# Side-chain replacements in an antibody Fv against a staphylococcal enzyme

The antibody covers a surface built mainly from β-strands, bordered by loops and short stretches of helix, where aromatic and aliphatic side chains lie beside charged ones. This surface belongs to a pyridoxal phosphate-dependent enzyme from Staphylococcaceae, of which the sequence may represent a single domain. All structures and effects described here come from a prediction model, and real binding may differ.

Target sequence: MNRYITRGIANNLPNILQHQLWQLVSEREQEQTKDNTLVDYFHIFQFNTHRNQLYIKHKQERPAYVKTQKANINQPININKVYIIREDDVDLSYYIMLLPNEY

Starting Fv: VH: QVQLVQSGSELKKPGASVKVSCKASGYLFKIHAINWVRQAPGQGLEWMGWIEASTGKPTYAQGFTGRFVFSLDTSVSTAYLQISSLKAEDTAVYYCARGPQLYKNGQEPKSALDVWGQGTTVTVSS VL: DIQMTQSPSTLSASVGDRVTITCRASQSISNNLAWYQQKPGKAPKLLIYKASTLRSGVPSRFSGSGSGTEFTLTISSLQPDDFATYYCQQYNSLPLTFGQGTKLEIK

Backbone model:
Amino acid sequence: MNRYITRGIANNLPNILQHQLWQLVSEREQEQTKDNTLVDYFHIFQFNTHRNQLYIKHKQERPAYVKTQKANINQPININKVYIIREDDVDLSYYIMLLPNEY
Amino acid sequence: QVQLVQSGSELKKPGASVKVSCKASGYLFKIHAINWVRQAPGQGLEWMGWIEASTGKPTYAQGFTGRFVFSLDTSVSTAYLQISSLKAEDTAVYYCARGPQLYKNGQEPKSALDVWGQGTTVTVSS
Amino acid sequence: DIQMTQSPSTLSASVGDRVTITCRASQSISNNLAWYQQKPGKAPKLLIYKASTLRSGVPSRFSGSGSGTEFTLTISSLQPDDFATYYCQQYNSLPLTFGQGTKLEIK
Repeated sequence: MNRYITRGIANNLPNILQHQLWQLVSEREQEQTKDNTLVDYFHIFQFNTHRNQLYIKHKQERPAYVKTQKANINQPININKVYIIREDDVDLSYYIMLLPNEY
Repeated sequence: QVQLVQSGSELKKPGASVKVSCKASGYLFKIHAINWVRQAPGQGLEWMGWIEASTGKPTYAQGFTGRFVFSLDTSVSTAYLQISSLKAEDTAVYYCARGPQLYKNGQEPKSALDVWGQGTTVTVSS
Repeated sequence: DIQMTQSPSTLSASVGDRVTITCRASQSISNNLAWYQQKPGKAPKLLIYKASTLRSGVPSRFSGSGSGTEFTLTISSLQPDDFATYYCQQYNSLPLTFGQGTKLEIK
């Protein structure tokens, strides 16, 4: 399935973080597929800094899921939340990474 | 079902104004663009320009920088074309069409017009 | 601006015929070329993008080829539903520009 980003993500989120978020989606998608249960394709990523370390909180709501890990970068970012969602469009289904204000 | 639904046909006199609406549904309105295309009676398709839904920034083709105004209301997923000081030569069908803005591998997106509204006929006659 | 020139302007053909419509760009547009079908009183419908990629739901008798400046749309066996006007359009650079159209008529 194709993976896209918005202009807002392209302009504001470092590539290293983009790759890490996609990897987190791939890992979670694999877990959900194994269970052969309801698949939640709405991914919420929250960013915070603690002691100069950037952390990623990966959340879903149906079913509830939370996992926190260190970001692959330590530099500050000006974004506190990112979504990755599945879109079923006219010609194709794809994932898109976007900012909350683009939703 | 991705759809663009336009407002109904308009009959106007020269000098009047018209505002055509284009309501989008079934997709994330703010991340794509709306293009406007004109087709005069018996003529081909002419690109008038586009508006980025994320920023509200319009881009007009040459020849459409005066009396033509693109705008949005993102709260109702609607784009607008306003034409002021209508002339007989403005008689045409006006289409809105979606231009996807999907970025991949750091490249600027280039997309065809994949979804079209049904068109709005504007007739300007004295 | 990139000029798009279609040929022929009008084409008469019979059901079952193989039909080819040509589109030429005034400068290279790589593969950033779309084909649209338009029937009277209807909006254009996207058939092909990236010069050769069929849109989902478009019959396989439609095909596109070419790159750079020369492009073709082919209908391998014409059906009654295919009588329409066809437009090519470049989306390599702004302004977006269309060919003048090719009217495909029943003979």

Residues are numbered sequentially along each chain, with antibody positions marked heavy or light. At the outset, heavy CDR-H3 lies along target N2 to R7, CDR-H1 reaches target E87, I96 and the C-terminus, and light CDR-L2 meets target D91. Each candidate is built from and compared with the reference, the best design up to that point.

## Heavy P109V

With heavy P109V in CDR-H3, computed binding goes up. The proline makes no lasting contact with the target, whereas valine rests against target Y4, a strand residue already met by heavy L102 and K104. Added nonpolar contact with this ring plausibly explains the gain, although removing proline may also relax the loop. Heavy I31 loses touch with target T6 and E102, but the candidate becomes the reference.

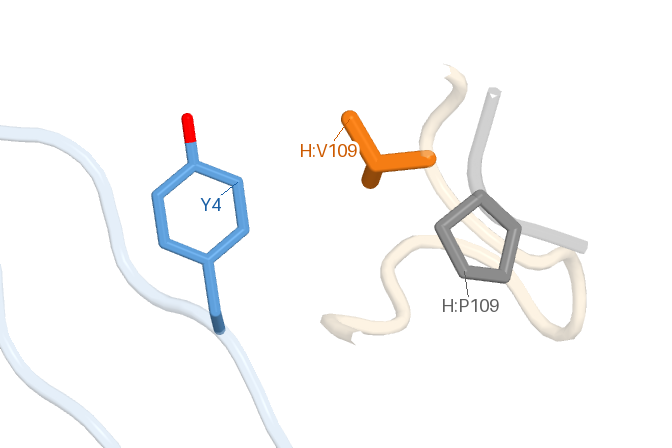
Heavy P109V beside target Y4, with the old side chain in gray, the new one in orange and the target in blue. Dashes in these pictures mark polar contacts in a single prediction; the discussion ignores those that don't recur across predictions.

## Light S56H

Light S56H leaves predicted affinity essentially unchanged. In the reference, this CDR-L2 serine lies against target D91, which the larger histidine only grazes. The side-chain contact therefore seems to contribute little, and serine stays.

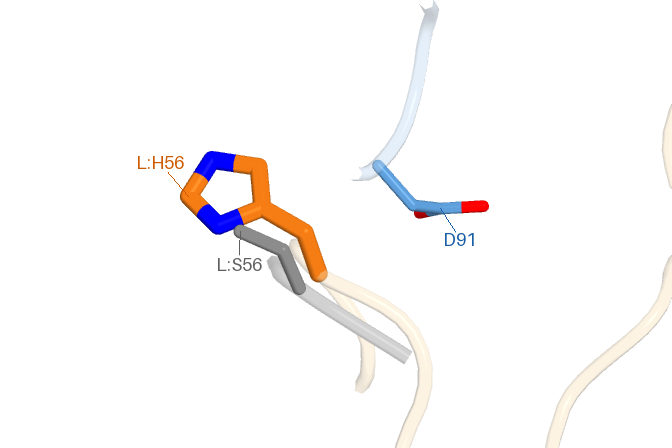
Light S56H with target D91.

## Heavy L28W + V109F

The candidate carrying heavy L28W + V109F is predicted to bind far more weakly, and the model cannot place it reliably. In the reference, heavy L28 of CDR-H1 nestles against target I85, E87 and Y103, while heavy V109 meets target Y4. Large, rigid rings may overfill sites that suit smaller aliphatic groups, but either replacement could be responsible. Neither is kept.

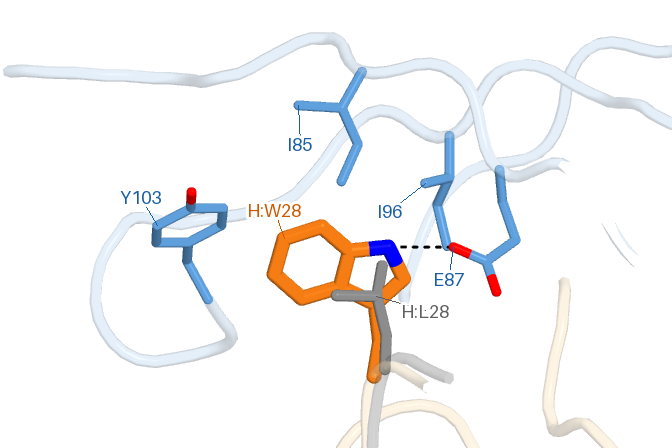
Heavy L28W among target I85, E87, I96 and Y103.

## Heavy Y27K + Y103E

Computed binding holds steady with heavy Y27K + Y103E. Where heavy Y27 only brushes target E87, lysine forms a salt bridge with it and also touches target Y103. The glutamate at heavy 103 retains the backbone hydrogen bond and side-chain contact with target I5, but gives up the tyrosine's contacts with T6 and R7, including a hydrogen bond to R7.

Elsewhere, heavy L102 gains target T6, heavy V2 leaves target V90, and the salt bridges from heavy R98 to target D89 and light R55 to target D91 disappear. Gains and losses may cancel, and the reference stands.

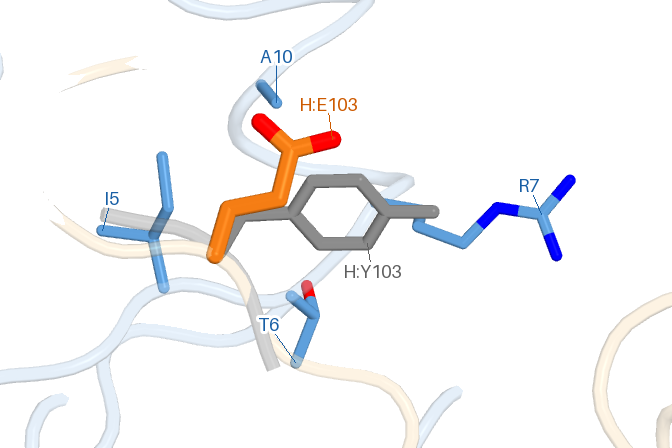
Heavy Y103E with target I5, T6, R7 and A10.

## Heavy H32Y + light S30D

Heavy H32Y + light S30D is expected to have little effect on affinity. The histidine in CDR-H1 just reaches target Y94, while the longer tyrosine hydrogen-bonds to both Y94 and D89. Light 30 stays off the target before and after. The new bonds may merely replace bonds to water, and the pair is not adopted.

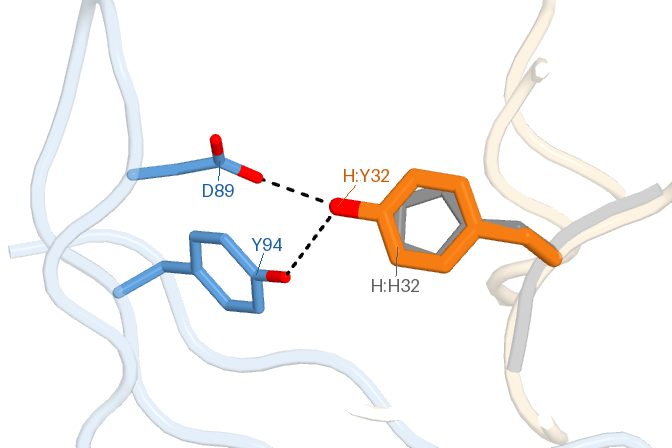
Heavy H32Y with target D89 and Y94.

## Light S56G

After light S56G, the modelled interface is about as good as before. Removing the serine side chain leaves only a glancing contact with target D91. Together with the histidine result, this suggests that side-chain size matters little here. Serine is retained.

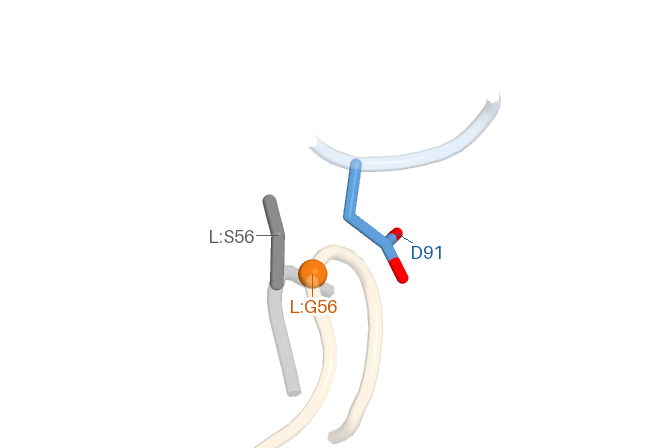
Light S56G next to target D91.

## Heavy A33S + E108L

Heavy A33S + E108L is predicted to bind more tightly. Neither alanine nor serine at heavy 33 engages the target, and the faint contact between heavy E108 and target R7 vanishes with leucine. These contacts do not explain the gain. An effect on loop conformation is possible, but cannot be assigned to either replacement. Both join heavy P109V in the new reference.

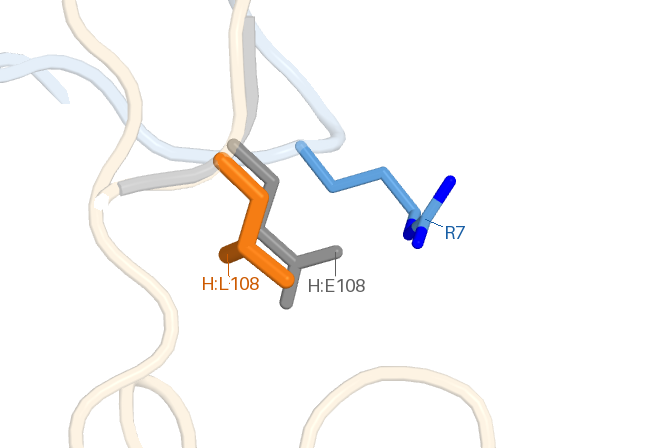
Heavy E108L with target R7.

## Heavy Y103K + V109M

The modelled interface deteriorates sharply with heavy Y103K + V109M, leaving no dependable binding geometry. The reference tyrosine spans target I5, T6 and R7, and the valine adjoins target Y4. Lysine would bring a positive charge near R7, while methionine would put a longer, more flexible chain beside Y4. Either could disturb the hold of CDR-H3 on this segment, and both are discarded.

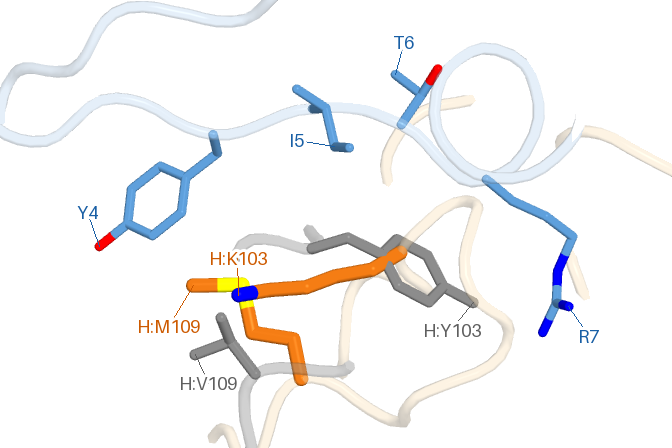
Heavy Y103K + V109M, laid onto the earlier design's pose, with target Y4, I5, T6 and R7.

## Heavy Y103L + K104D

Heavy Y103L + K104D is expected to reduce affinity greatly. Leucine keeps the backbone hydrogen bond and packing with target I5, but loses T6 and R7. Aspartate still touches target Y4, without the lysine's hydrogen bond to N2. Light Y49 moves against target D91, and heavy V2 leaves target V90.

Glutamate at heavy 103 sheds the same contacts with no net penalty in its own pairing, so their loss alone is an incomplete explanation. The charge reversal at heavy 104 may contribute, or the lysine at heavy 27 may compensate in that earlier candidate. The reference is kept.

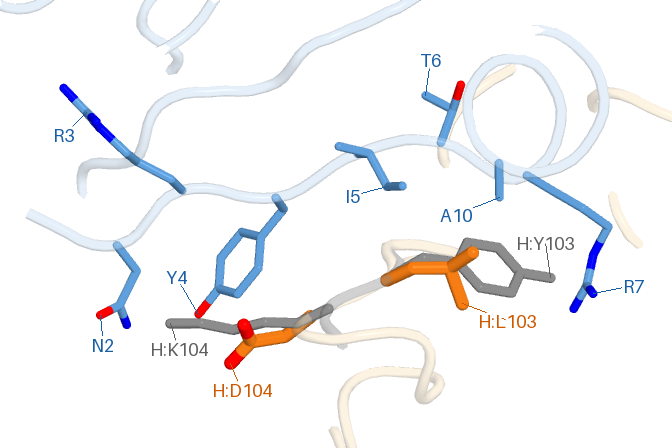
Heavy Y103L + K104D with target N2, R3, Y4, I5, T6, R7 and A10.

## Heavy Q107K

Heavy Q107K makes no appreciable difference to computed binding. Neither glutamine nor lysine at this CDR-H3 position has a persistent partner on the target, so the added charge probably faces solvent. Glutamine remains.

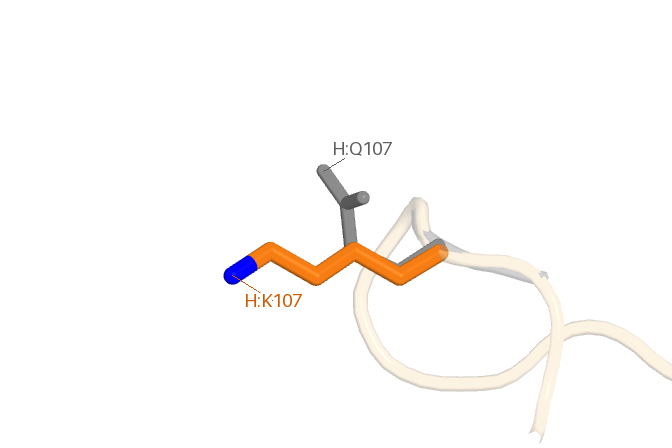
Heavy Q107K, with no target residue near enough to be drawn.

## Heavy R98H + light Y49W

Computed binding goes down steeply for heavy R98H + light Y49W. Histidine, shorter and mostly uncharged, loses the arginine's salt bridge to target D89, and tryptophan loses the tyrosine's marginal contact with target D91. Heavy V2 also leaves target V90, and heavy K30 loses its hydrogen bond to the backbone of target N101, although heavy I31 regains target E102.

Removing a positive charge near this acidic patch is a plausible cause. However, the same bridge breaks without net cost in heavy Y27K + Y103E, where the arginine remains, and the bulkier light W49 may share responsibility. Neither replacement is carried forward.

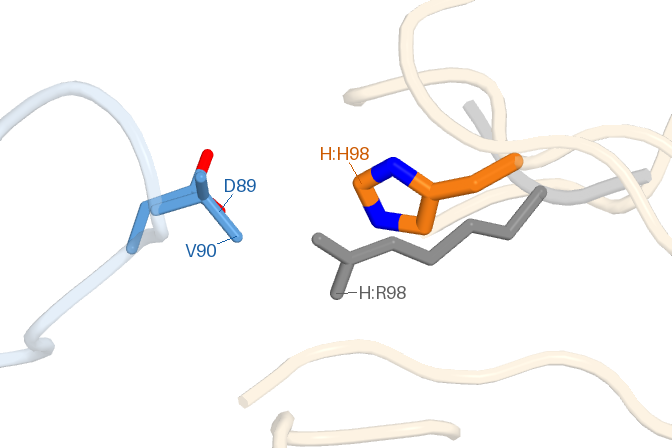
Heavy R98H with target D89 and V90.

## Heavy V109I

With heavy V109I, the candidate is predicted to bind about as tightly as the reference. Isoleucine sits against target Y4 just as valine does. Both are nonpolar and β-branched, and the extra carbon apparently adds nothing useful, so valine stays.

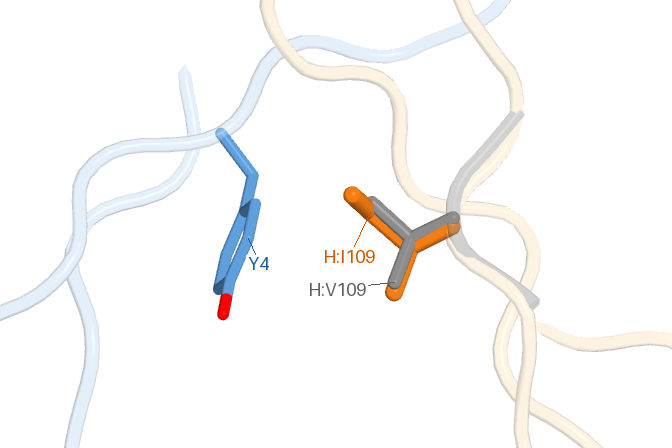
Heavy V109I beside target Y4.

## Heavy Y103N + light Y49R

Heavy Y103N + light Y49R causes a large fall in computed binding, and the position of the Fv becomes uncertain. Asparagine offers much less surface than the tyrosine that covers target I5, T6 and R7. Arginine might in principle pair with target D91, which light Y49 only skims, but nothing shows that it does. The two effects cannot be separated, and the reference is unchanged.

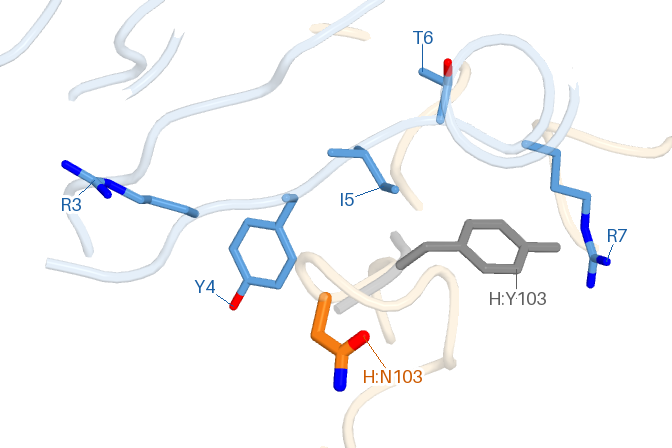
Heavy Y103N with target R3, Y4, I5, T6 and R7.

## Light Y49H + R55Y

Expected affinity stays level with light Y49H + R55Y. Histidine turns the tyrosine's slight contact with target D91 into a hydrogen bond, while the new tyrosine at light 55 trades the arginine's salt bridge to D91 for packing against V90 and D91. This target loop appears to accept either arrangement. The original residues remain.

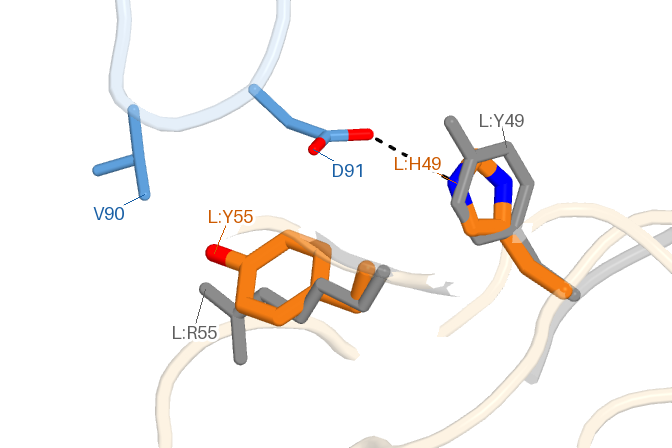
Light Y49H + R55Y with target V90 and D91.

## Heavy A112P

The modelled interface neither improves nor deteriorates with heavy A112P. Both alanine and proline stay clear of the target. CDR-H3 seems to accommodate the more constrained backbone without profiting from it, and alanine is kept.

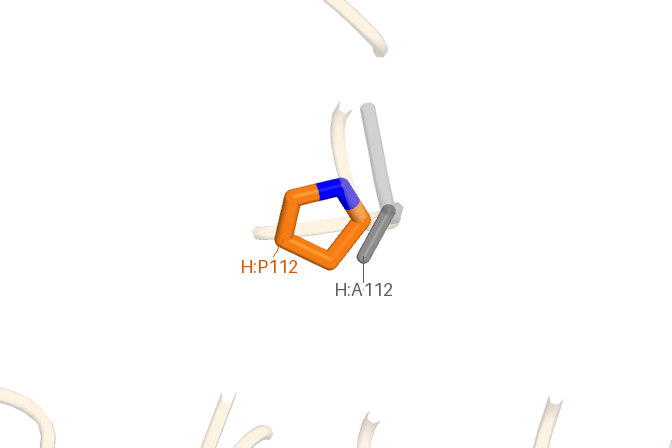
Heavy A112P, with no target residue close enough to be shown.

## Heavy R98E + L102V

Heavy R98E + L102V is predicted to bind much more weakly, and no trustworthy complex emerges. Glutamate would set a negative charge where arginine pairs with target D89, near the already acidic heavy D114. Valine may be too short to span target Y4 and Y94 as leucine does. Repulsion and poorer packing are both credible causes, and the pair is rejected.

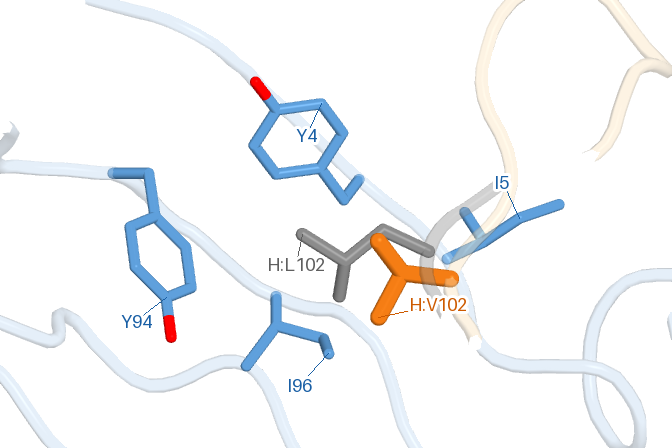
Heavy L102V among target Y4, I5, Y94 and I96.

## The final design

The best design overall carries heavy A33S + E108L + P109V, with the light chain unchanged. Its computed binding is far better than that of the starting Fv, and its interface is predicted with confidence.

Final Fv: VH: QVQLVQSGSELKKPGASVKVSCKASGYLFKIHSINWVRQAPGQGLEWMGWIEASTGKPTYAQGFTGRFVFSLDTSVSTAYLQISSLKAEDTAVYYCARGPQLYKNGQLVKSALDVWGQGTTVTVSS VL: DIQMTQSPSTLSASVGDRVTITCRASQSISNNLAWYQQKPGKAPKLLIYKASTLRSGVPSRFSGSGSGTEFTLTISSLQPDDFATYYCQQYNSLPLTFGQGTKLEIK

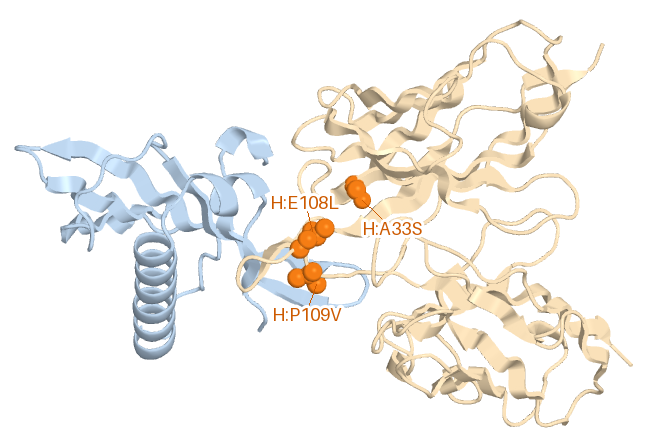
The whole final complex, with the target in pale blue, the Fv in pale orange and the side chains that differ from the start as orange spheres.

## What the target asks of a binder

The predictions favor compact nonpolar contact with target Y4. Valine at heavy 109 is the only individually demonstrated gain in computed binding, and isoleucine serves equally well. Heavy L102 links Y4 to target Y94, while heavy K104 touches Y4 and hydrogen-bonds to target N2. Tyrosine is the safest choice at heavy 103, where its backbone pairs with target I5 and its side chain extends over T6 and R7, although glutamate is tolerated alongside heavy K27.

Around this core, the favored design keeps aliphatic residues at heavy 28, against target E87 and Y103, and at heavy 31, against target I96. Its charges complement the target's, with heavy E52 facing R7, heavy R98 facing D89 and light R55 facing D91, though the last can give way to a tyrosine supported by light H49. Heavy S33 and L108 are favored together for reasons the contacts do not reveal. Light 56 and heavy 107 and 112 are indifferent to the replacements tried, and extra hydrogen bonds from heavy 32 bring no evident benefit.

The predictions argue against large rings at heavy 28 and 109, loss of positive charge at heavy 98 or 104, shortening of heavy L102, and lysine, leucine or asparagine at heavy 103. Heavy M109 and light W49 or R49 are similarly suspect. Each of these warnings rests on paired replacements, so none establishes the cost of a single residue.